The target is a 2Fe-2S iron-sulfur cluster binding domain-containing protein from a Gammaproteobacteria bacterium.

Target sequence: MPVVIYIDADDTRHEIDVEAGYSLMEGAFNHRLKGMLAECGGAAACGTCHSYIEAGWLERLPTIEDLEEAMLCAVPGRRSNSRLACQIRVTEDLDGIILRIADN

Starting binder sequence: SAKLDRIANELENQFMYHFKRSKNKIEVIELFMNAVKWLLEKYPKEKRFVKRMKELLRELRKLRRKL

The predicted pose of the binder on its target:
């Protein structure tokens, strides 16, 4: 089972088992991590799942699609390593991925 | 296209969601104006979509003036 490493808004590191097929947002939300506000119900346009992907992992992620890019233009604090966690499905290849939950 | 219609619908829904909840409504308006401008640059030849996005920009500017 893939392990996802979340760093929350308090700088606390959480190592969470997330079944492949669930999103990175679902992993954090289902474990009640601070800052992951899953208000969009997994829709591509939700800016409340904004996260910063740690270097080395960003290149392994699927290409940002147009809706995600448009929404990233609308989030405060966007960086070059910003993604919307609801748009990234956990796969076996992402075992050990590290992300910081943005100030949502 | 159906793809662009879905993008426009979702962008509008997310604007309403974040605008209602934000303490800094001007910032939400300006950030969503950036999203609309990016889409206009990406799809400049999609006439129906461009019309819809320009209408959204006009409404965002109108809201900003009221605040």
């Amino acid at each position: 089972m893939p392990v996802v490493i979340y760093i929350d808004a308090d700088d606390t590191r959480h190592e969470i088992d997330v079944e492949a097929g669930y999103s990175l947002m679902e992993g954090a939300f289902n474990h009640r991590l601070k800052g992951m506000l899953a208000e969009c119900g997994g829709a591509a346009a939700c800016g409340t799942c904004h996260s910063y992907i740690e270097a080395g992992w960003l290149e392994r992620l699927p290409t940002i699609e147009d809706l995600e890019e448009a929404m990233l233009c609308a989030v405060p604090g966007r960086r070059s390593n910003s993604r919307l966690a609801c748009q990234i499905r956990v796969t076996e290849d992402l075992d050990g991925i590290i992300l910081r939950i943005a100030d949502n | 296209s159906a793809k662009l219609d879905r993008i426009a619908n979702e962008l509008e829904n997310q604007f309403m969601y974040h605008f209602k909840r934000s303490k800094n409504k001007i910032e939400v308006i300006e950030l969503f104006m950036n999203a609309v401008k990016w889409l206009l640059e990406k799809y400049p030849k999609e006439k129906r979509f461009v019309k819809r996005m320009k209408e959204l920009l006009r409404e965002l500017r109108k809201l900003r003036r009221k605040l």

All structures and binding effects described here were computed, and none was measured.

## Round 1

Mutating the binder's Lys3 to Pro, Gln14 to Arg, Asn34 to Thr and Lys42 to Thr was predicted to be very harmful. Lys3 in helix 1 and Lys42 in helix 2 had formed salt bridges with target Asp66, while Gln14 had rested on target Met71. The variant could not be placed reliably, possibly because neither proline nor threonine can pair with an acidic side chain as lysine does.

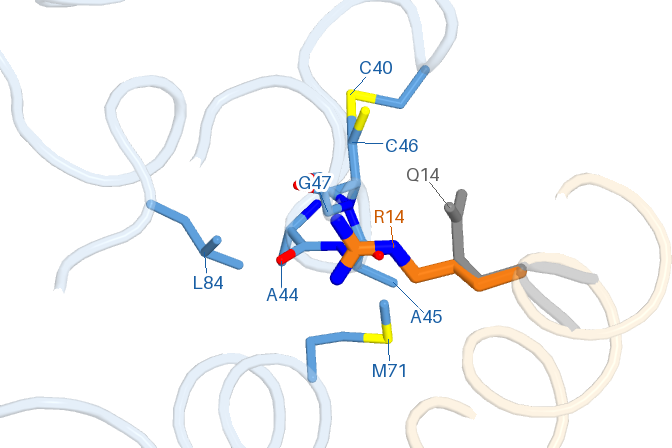
Gln14 to Arg on the earlier pose, with the old side chain gray, the new one orange and target residues, including Ala45 and Met71, blue. Dashes in these pictures mark polar contacts in a single prediction; the text follows the consensus of the predictions, so the two can differ.

## Round 2

Glu10 to Ala, Gln14 to Leu, His18 to Tyr and Lys45 to Asn gave a design expected to be a weaker binder. Along helix 1, Ala10 touched target Met71 instead of Leu67, Leu14 added target Ala45, and Tyr18 hydrogen-bonded to the backbone of target Cys46 and Gly47. These gains left the decline unexplained, and the starting design remained the running best.

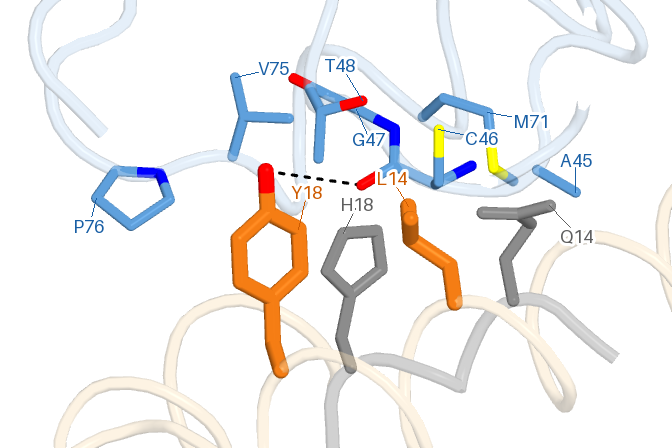
Gln14 to Leu and His18 to Tyr near target Ala45, Cys46, Gly47 and Met71.

## Round 3

Together, Ile7 to Met, Gln14 to Gly, Leu31 to Met and Asn34 to Lys were predicted to be helpful, and the variant became the running best. The binder shifted on the target. Met7 reached target Asp66 as well as Leu67. In helix 2, Met31 lay against target Gly47, Met71 and Ala74, and Lys34 against Ala74. Binder Leu11 and Ala35 gained contacts with target Leu67 and Met71, respectively, although the Lys3 salt bridge was lost. Gly14 only grazed target Ala44 and Ala45, so removing its side chain may have let helix 1 settle beside that loop.

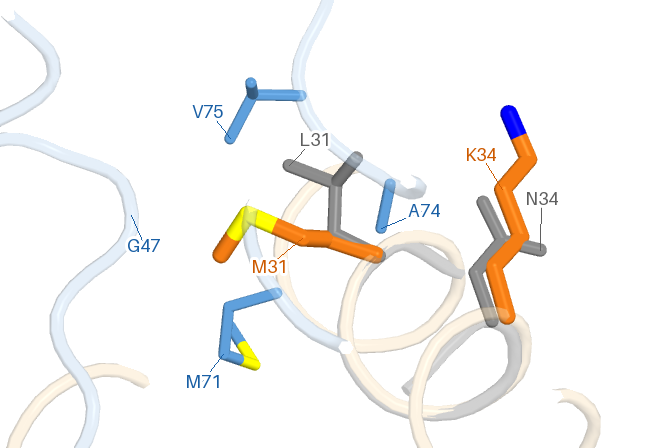
Leu31 to Met and Asn34 to Lys near target Gly47, Met71 and Ala74, with the old binder laid onto the new pose.

## Round 4

A much weaker binder was expected from Met7 to Tyr, Tyr17 to Gly, Ala35 to Arg and Leu39 to Ile. No dependable pose emerged. Ala35 had sat against target Ala70 and Met71, a nonpolar patch probably ill suited to a long, charged arginine. Glycine also removed the side chain of Tyr17, a residue that had hydrogen-bonded to the backbone of target Glu39.

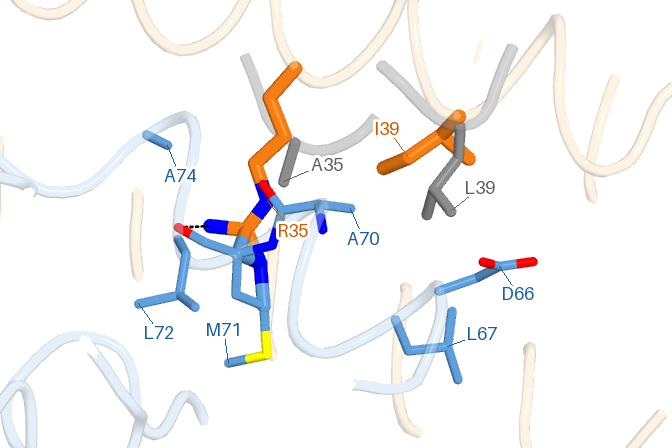
Ala35 to Arg and Leu39 to Ile near target Leu67, Ala70 and Met71.

## Round 5

Glu10 to Tyr, Leu11 to Ile, Phe32 to Leu and Tyr43 to Trp were predicted to be very harmful. The binding mode became uncertain. Tyr43, in the loop after helix 2, had hydrogen-bonded to target Asp66, and tryptophan lacks its hydroxyl. Reshaping the side chains that had covered target Leu67 and Met71 may also have mattered.

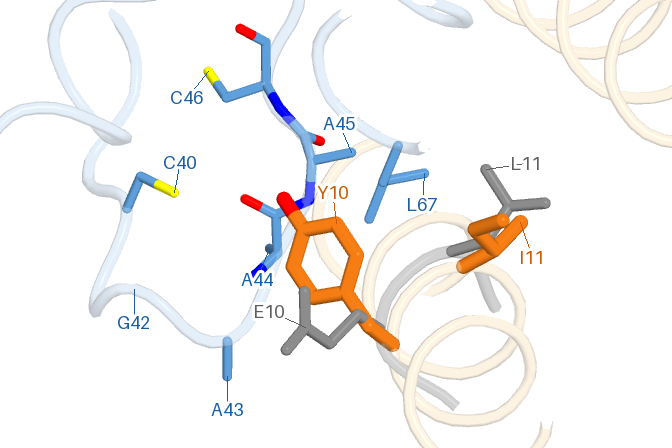
Glu10 to Tyr and Leu11 to Ile on the earlier pose, near target Ala43, Ala44 and Leu67.

## Round 6

With Met7 to Val, Glu10 to Tyr, Gly14 to Met and His18 to Phe, the design was expected to bind far more weakly. It had no trustworthy placement. Gly14 had faced target Ala44 and Ala45, where methionine may have been too bulky, and valine offered less reach toward target Asp66 and Leu67 than Met7.

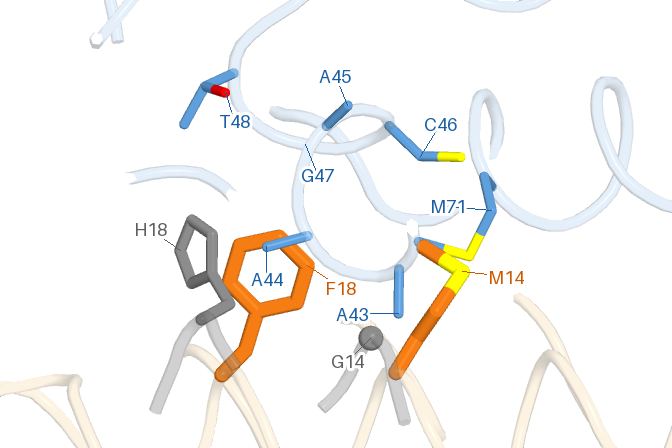
His18 to Phe and Gly14 to Met near target Ala44, Ala45 and Thr48.

## Round 7

Glu10 to Arg, Tyr17 to Ser, Phe32 to Tyr and Glu59 to Phe yielded a design expected to be a stronger binder, which replaced the round 3 design as the running best. Tyr32 kept phenylalanine's contact with target Met71 and added packing and a backbone hydrogen bond at target Ala45. Ser17 preserved the hydrogen bond to the backbone of target Glu39. Arg10 stayed on target Leu67 but left Ala43, and its positive charge may have suited a site containing several acidic residues. Phe59, in helix 3, made no lasting contact. No mutation could be credited alone.

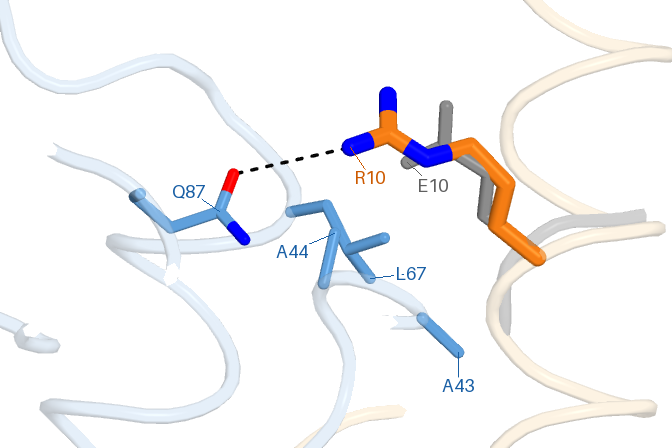
Glu10 to Arg near target Ala43, Ala44 and Leu67.

## Round 8

The combination of Met7 to Ile, His18 to Asp, Asn24 to Lys and Leu60 to Met was predicted to be harmful. Ile7 held target Leu67 but no longer reached Asp66. Asp18 touched target Cys46 instead of Thr48, and neighbouring Ser17 lost its bond to the backbone of target Glu39. A negative charge may be unwelcome beside this loop.

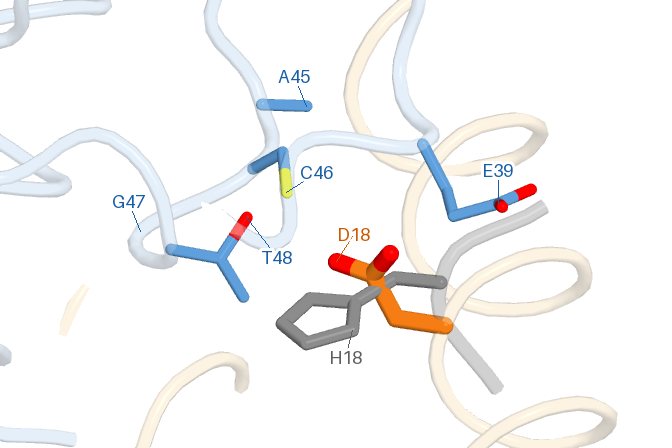
His18 to Asp near target Glu39, Cys46 and Thr48.

## Round 9

Weaker binding was predicted for Lys3 to His, Arg10 to Met, Leu11 to Val and Trp38 to Val. Met10 and Val11 both stayed on target Leu67. In helix 2, however, Trp38 had spanned target Asp66, Glu69, Ala70 and Cys73, whereas valine reached only Ala70 and Cys73. Losing the broad indole surface was a plausible cause.

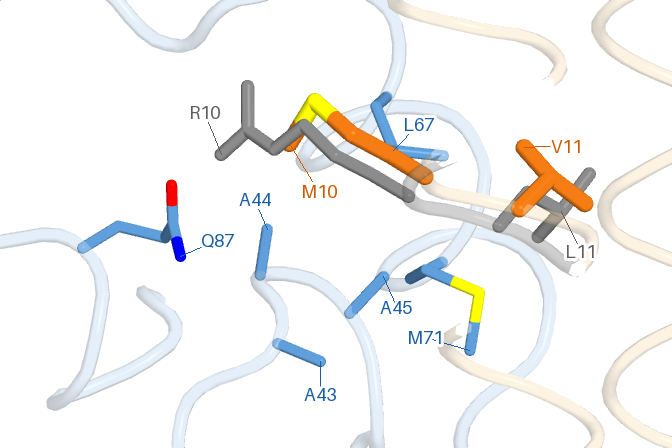
Arg10 to Met and Leu11 to Val near target Ala44 and Leu67.

## Round 10

Ser17 to Thr, Arg21 to Asp, Tyr32 to Phe and Ala35 to Met were predicted to be strongly harmful. Ser17 and Arg21, both in helix 1, had hydrogen-bonded to the backbone of target Glu39, but neither replacement kept a steady contact, and Asp21 may have been repelled by that glutamate. Phe32 lacked the hydroxyl to bond with target Ala45. Met35 spread onto target Leu67 and Met71 without rescuing the design.

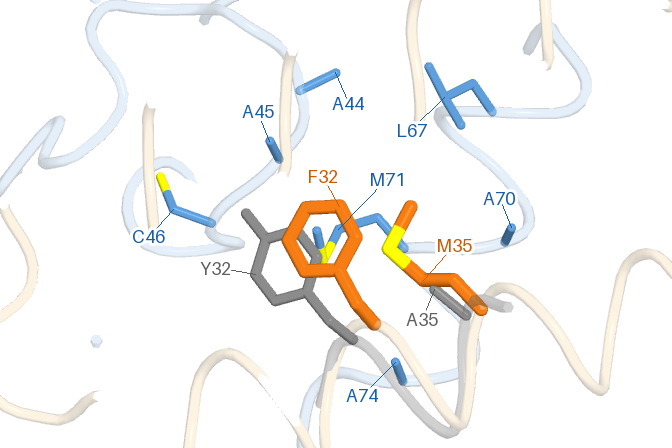
Ala35 to Met and Tyr32 to Phe near target Ala45, Leu67, Ala70 and Met71.

## Round 11

Changing Gly14 to Gln, Met31 to Glu, Leu39 to Gln and Lys42 to Thr produced what was expected to be a much weaker binder. Its position on the target was unresolved. Polar groups replaced Met31 and Leu39, which had covered nonpolar target Met71, Ala74 and Ala70, and threonine could not form the salt bridge to target Asp66. Gln14, accommodated in the starting pose, may not have fitted the shifted one.

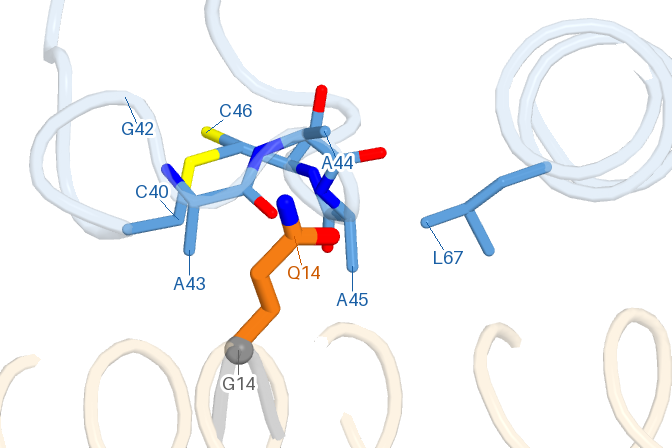
Gly14 to Gln on the earlier pose, near target Cys40, Ala43 and Ala45.

## Round 12

Asn13 to Ala, His18 to Asp, Lys20 to Arg and Arg21 to Ser were predicted to be harmful. Positions 13 and 20 had no steady contact before or after. Asp18 merely brushed target Thr48, on which histidine had rested, and Ser21 no longer reached target Glu39. The decline therefore probably arose at positions 18 and 21.

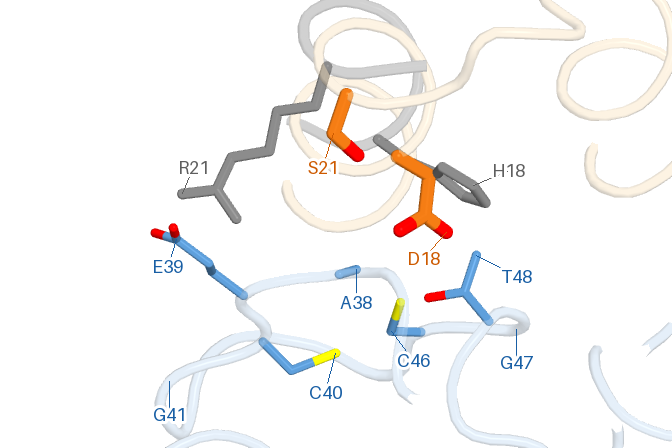
His18 to Asp and Arg21 to Ser near target Glu39, Cys46 and Thr48.

## Round 13

A large drop in predicted binding followed Met7 to Gln, Arg10 to Thr, Leu11 to His and Leu39 to Ile. The complex could not be modelled with confidence. Met7, Arg10 and Leu11 had surrounded target Leu67, and their replacements probably offered too little hydrocarbon surface to bury it.

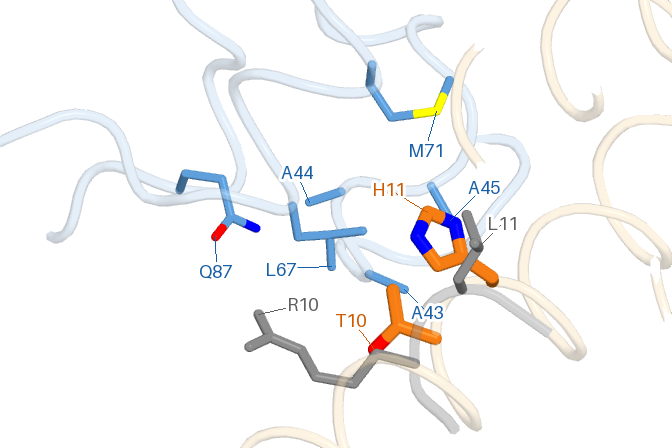
Arg10 to Thr and Leu11 to His near target Ala44, Leu67 and Met71.

## Round 14

Lys3 to Glu, Arg10 to Gln, Arg21 to Lys and Tyr32 to Thr were predicted to be harmless, with binding about unchanged, and were not carried forward. Thr32 lost tyrosine's contacts, and Lys21 touched target Glu39 without the backbone hydrogen bond. Gln10 kept target Leu67 and gained a bond to the backbone of target Ala43, perhaps compensating. In this combination, neither Tyr32 nor Arg21 was indispensable.

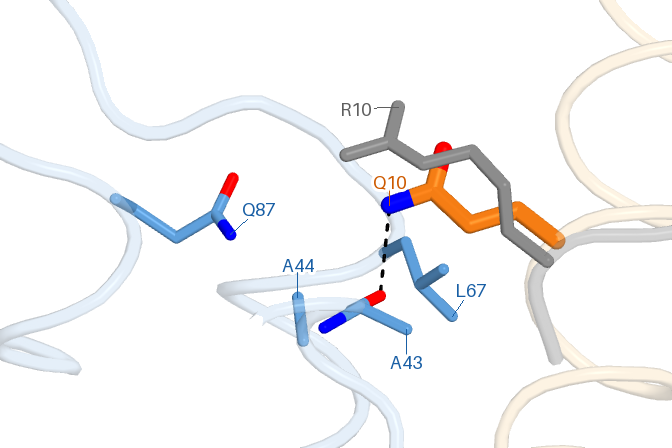
Arg10 to Gln near target Ala43, Ala44 and Leu67.

## Round 15

The variant carrying Arg10 to Ser, Leu11 to Ile, His18 to Phe and Tyr32 to Trp was expected to be a weaker binder. Ser10 touched target Ala43 but left Leu67, which Ile11 still contacted. Phe18 and Trp32 both added packing on target Cys46, while the hydrogen bond from position 32 to target Ala45 disappeared. The extra aromatic surface apparently did not offset the losses.

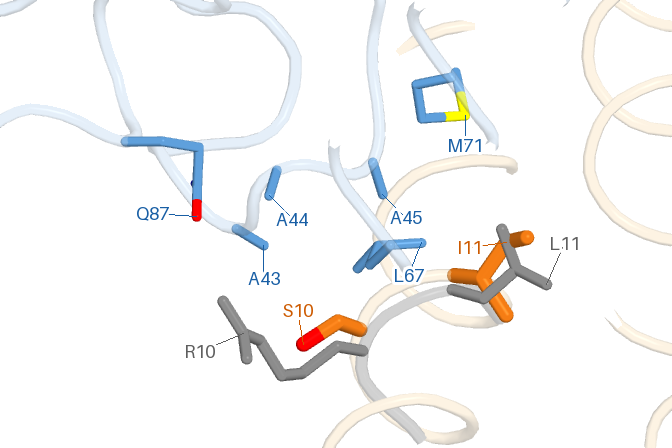
Arg10 to Ser and Leu11 to Ile near target Ala43 and Leu67.

## Round 16

His18 to Lys, Arg21 to Ile, Tyr32 to Phe and Trp38 to Asn were predicted to be very harmful. Lys18 stayed on target Thr48, but Ile21 and Phe32 gave up the backbone hydrogen bonds to target Glu39 and Ala45. Of tryptophan's broad footprint, Asn38 retained only target Ala70. These losses likely outweighed a new bond from binder Lys34 to the backbone of target Cys73.

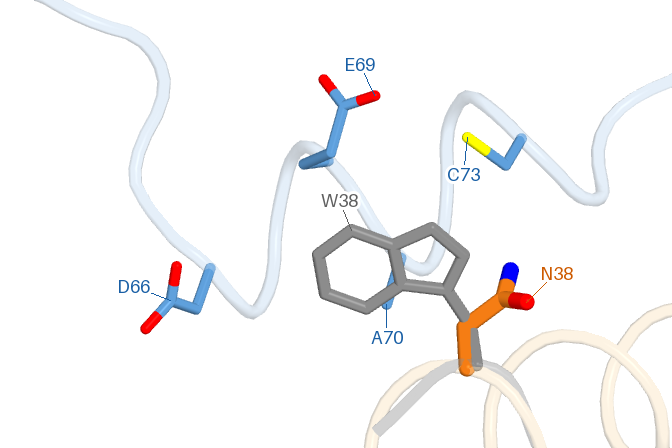
Trp38 to Asn near target Asp66, Glu69, Ala70 and Cys73.

## Round 17

For Ser17 to Tyr, His18 to Asp, Asn24 to Glu and Lys37 to Asn, the prediction was a weaker binder. Tyr17 lay along target Glu39, Cys40 and Gly41 without serine's hydrogen bond, and Asp18 again lost histidine's packing on target Thr48. Positions 24 and 37 made no stable contact. Every mutation set containing Asp18 fared worse, although none tested it alone.

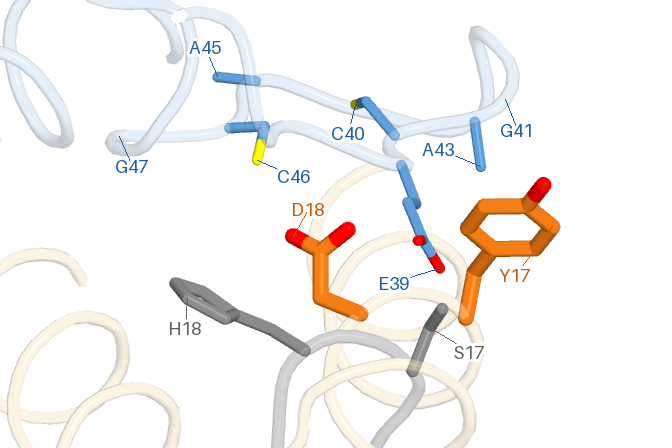
Ser17 to Tyr and His18 to Asp near target Glu39, Cys40, Gly41 and Cys46.

## Round 18

Leu11 to Glu, Tyr32 to Leu, Lys34 to Leu and Lys42 to Gly were expected to weaken binding greatly. No convincing pose was found. Glutamate put a charge where Leu11 had met hydrophobic target Leu67, and glycine removed the lysine that paired with target Asp66. Either could have destabilized the interface.

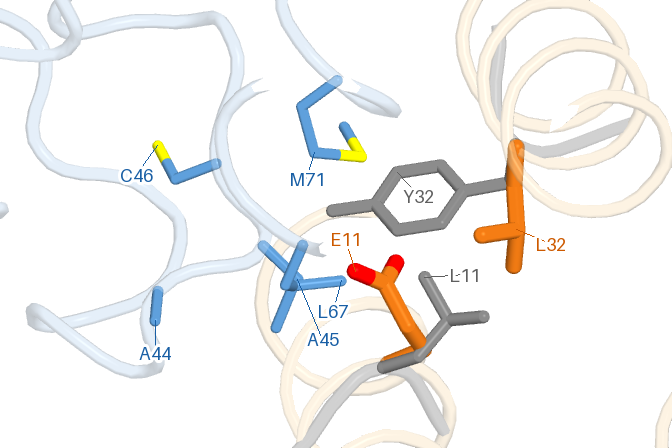
Leu11 to Glu and Tyr32 to Leu on the earlier pose, near target Ala45, Leu67 and Met71.

## Round 19

Met7 to His, Arg10 to Phe, Met31 to Leu and Trp38 to Tyr were predicted to be markedly harmful. Phe10 reached beyond target Leu67 to Cys46, Met71 and Cys86, and Leu31 added target Val75. His7, however, lost target Asp66, and Tyr38 kept only target Ala70, suggesting that a smaller aromatic ring could not stand in for tryptophan.

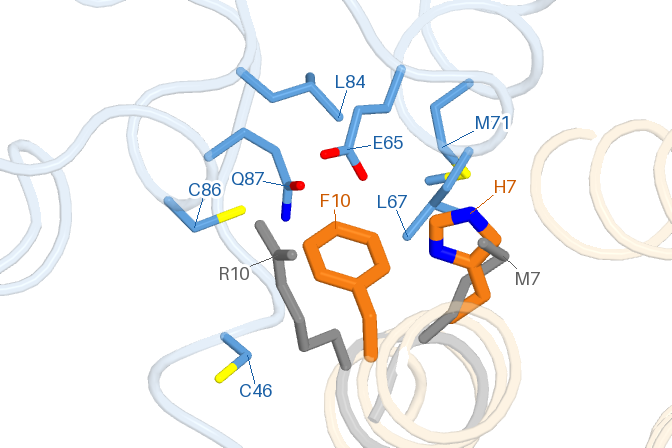
Arg10 to Phe and Met7 to His near target Cys46, Leu67, Met71 and Cys86, with the old binder laid onto the new pose.

## Final design and target preferences

The round 7 design, which also carried the round 3 mutations, was the best overall. It had a confidently modelled interface and was expected to be a much stronger binder than the starting design.

Final binder sequence: SAKLDRMANRLENGFMSHFKRSKNKIEVIEMYMKAVKWLLEKYPKEKRFVKRMKELLRFLRKLRRKL

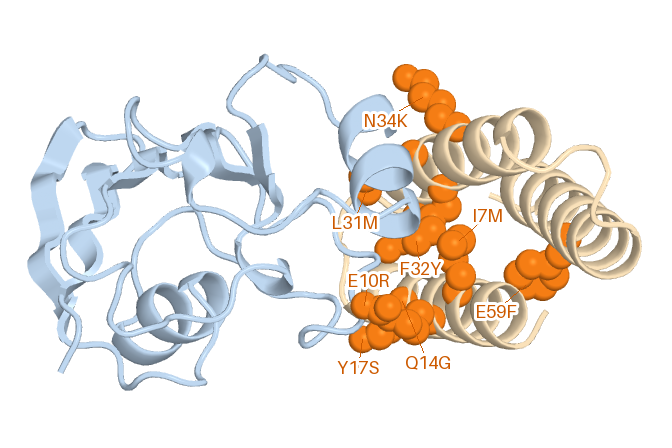
The whole final complex, with the target pale blue, the binder pale orange and side chains that differ from the start as orange spheres.

Because mutations were always combined, preferences at single positions remained inferences. The predictions favored hydrophobic cover for the target helix bearing Leu67, Ala70, Met71 and Ala74, supplied by binder Met7, Leu11, Met31, Ala35 and Leu39, with a broad tryptophan at 38. Target Asp66 was served by a positive Lys42 and a hydrogen-bonding Tyr43.

Along the target loop from Glu39 to Thr48, the predictions favored glycine at binder position 14, histidine at 18, and backbone hydrogen-bond partners such as Ser17, Arg21 and Tyr32. Gln10, Lys21 and Thr32 were tolerated together. The changes to avoid were those that recurred in designs predicted to be weaker: polar residues at 7 or 11, aromatic rings at 10, bulk at 14 or 35, aspartate at 18, and loss of Arg21's positive charge, Trp38 or Lys42.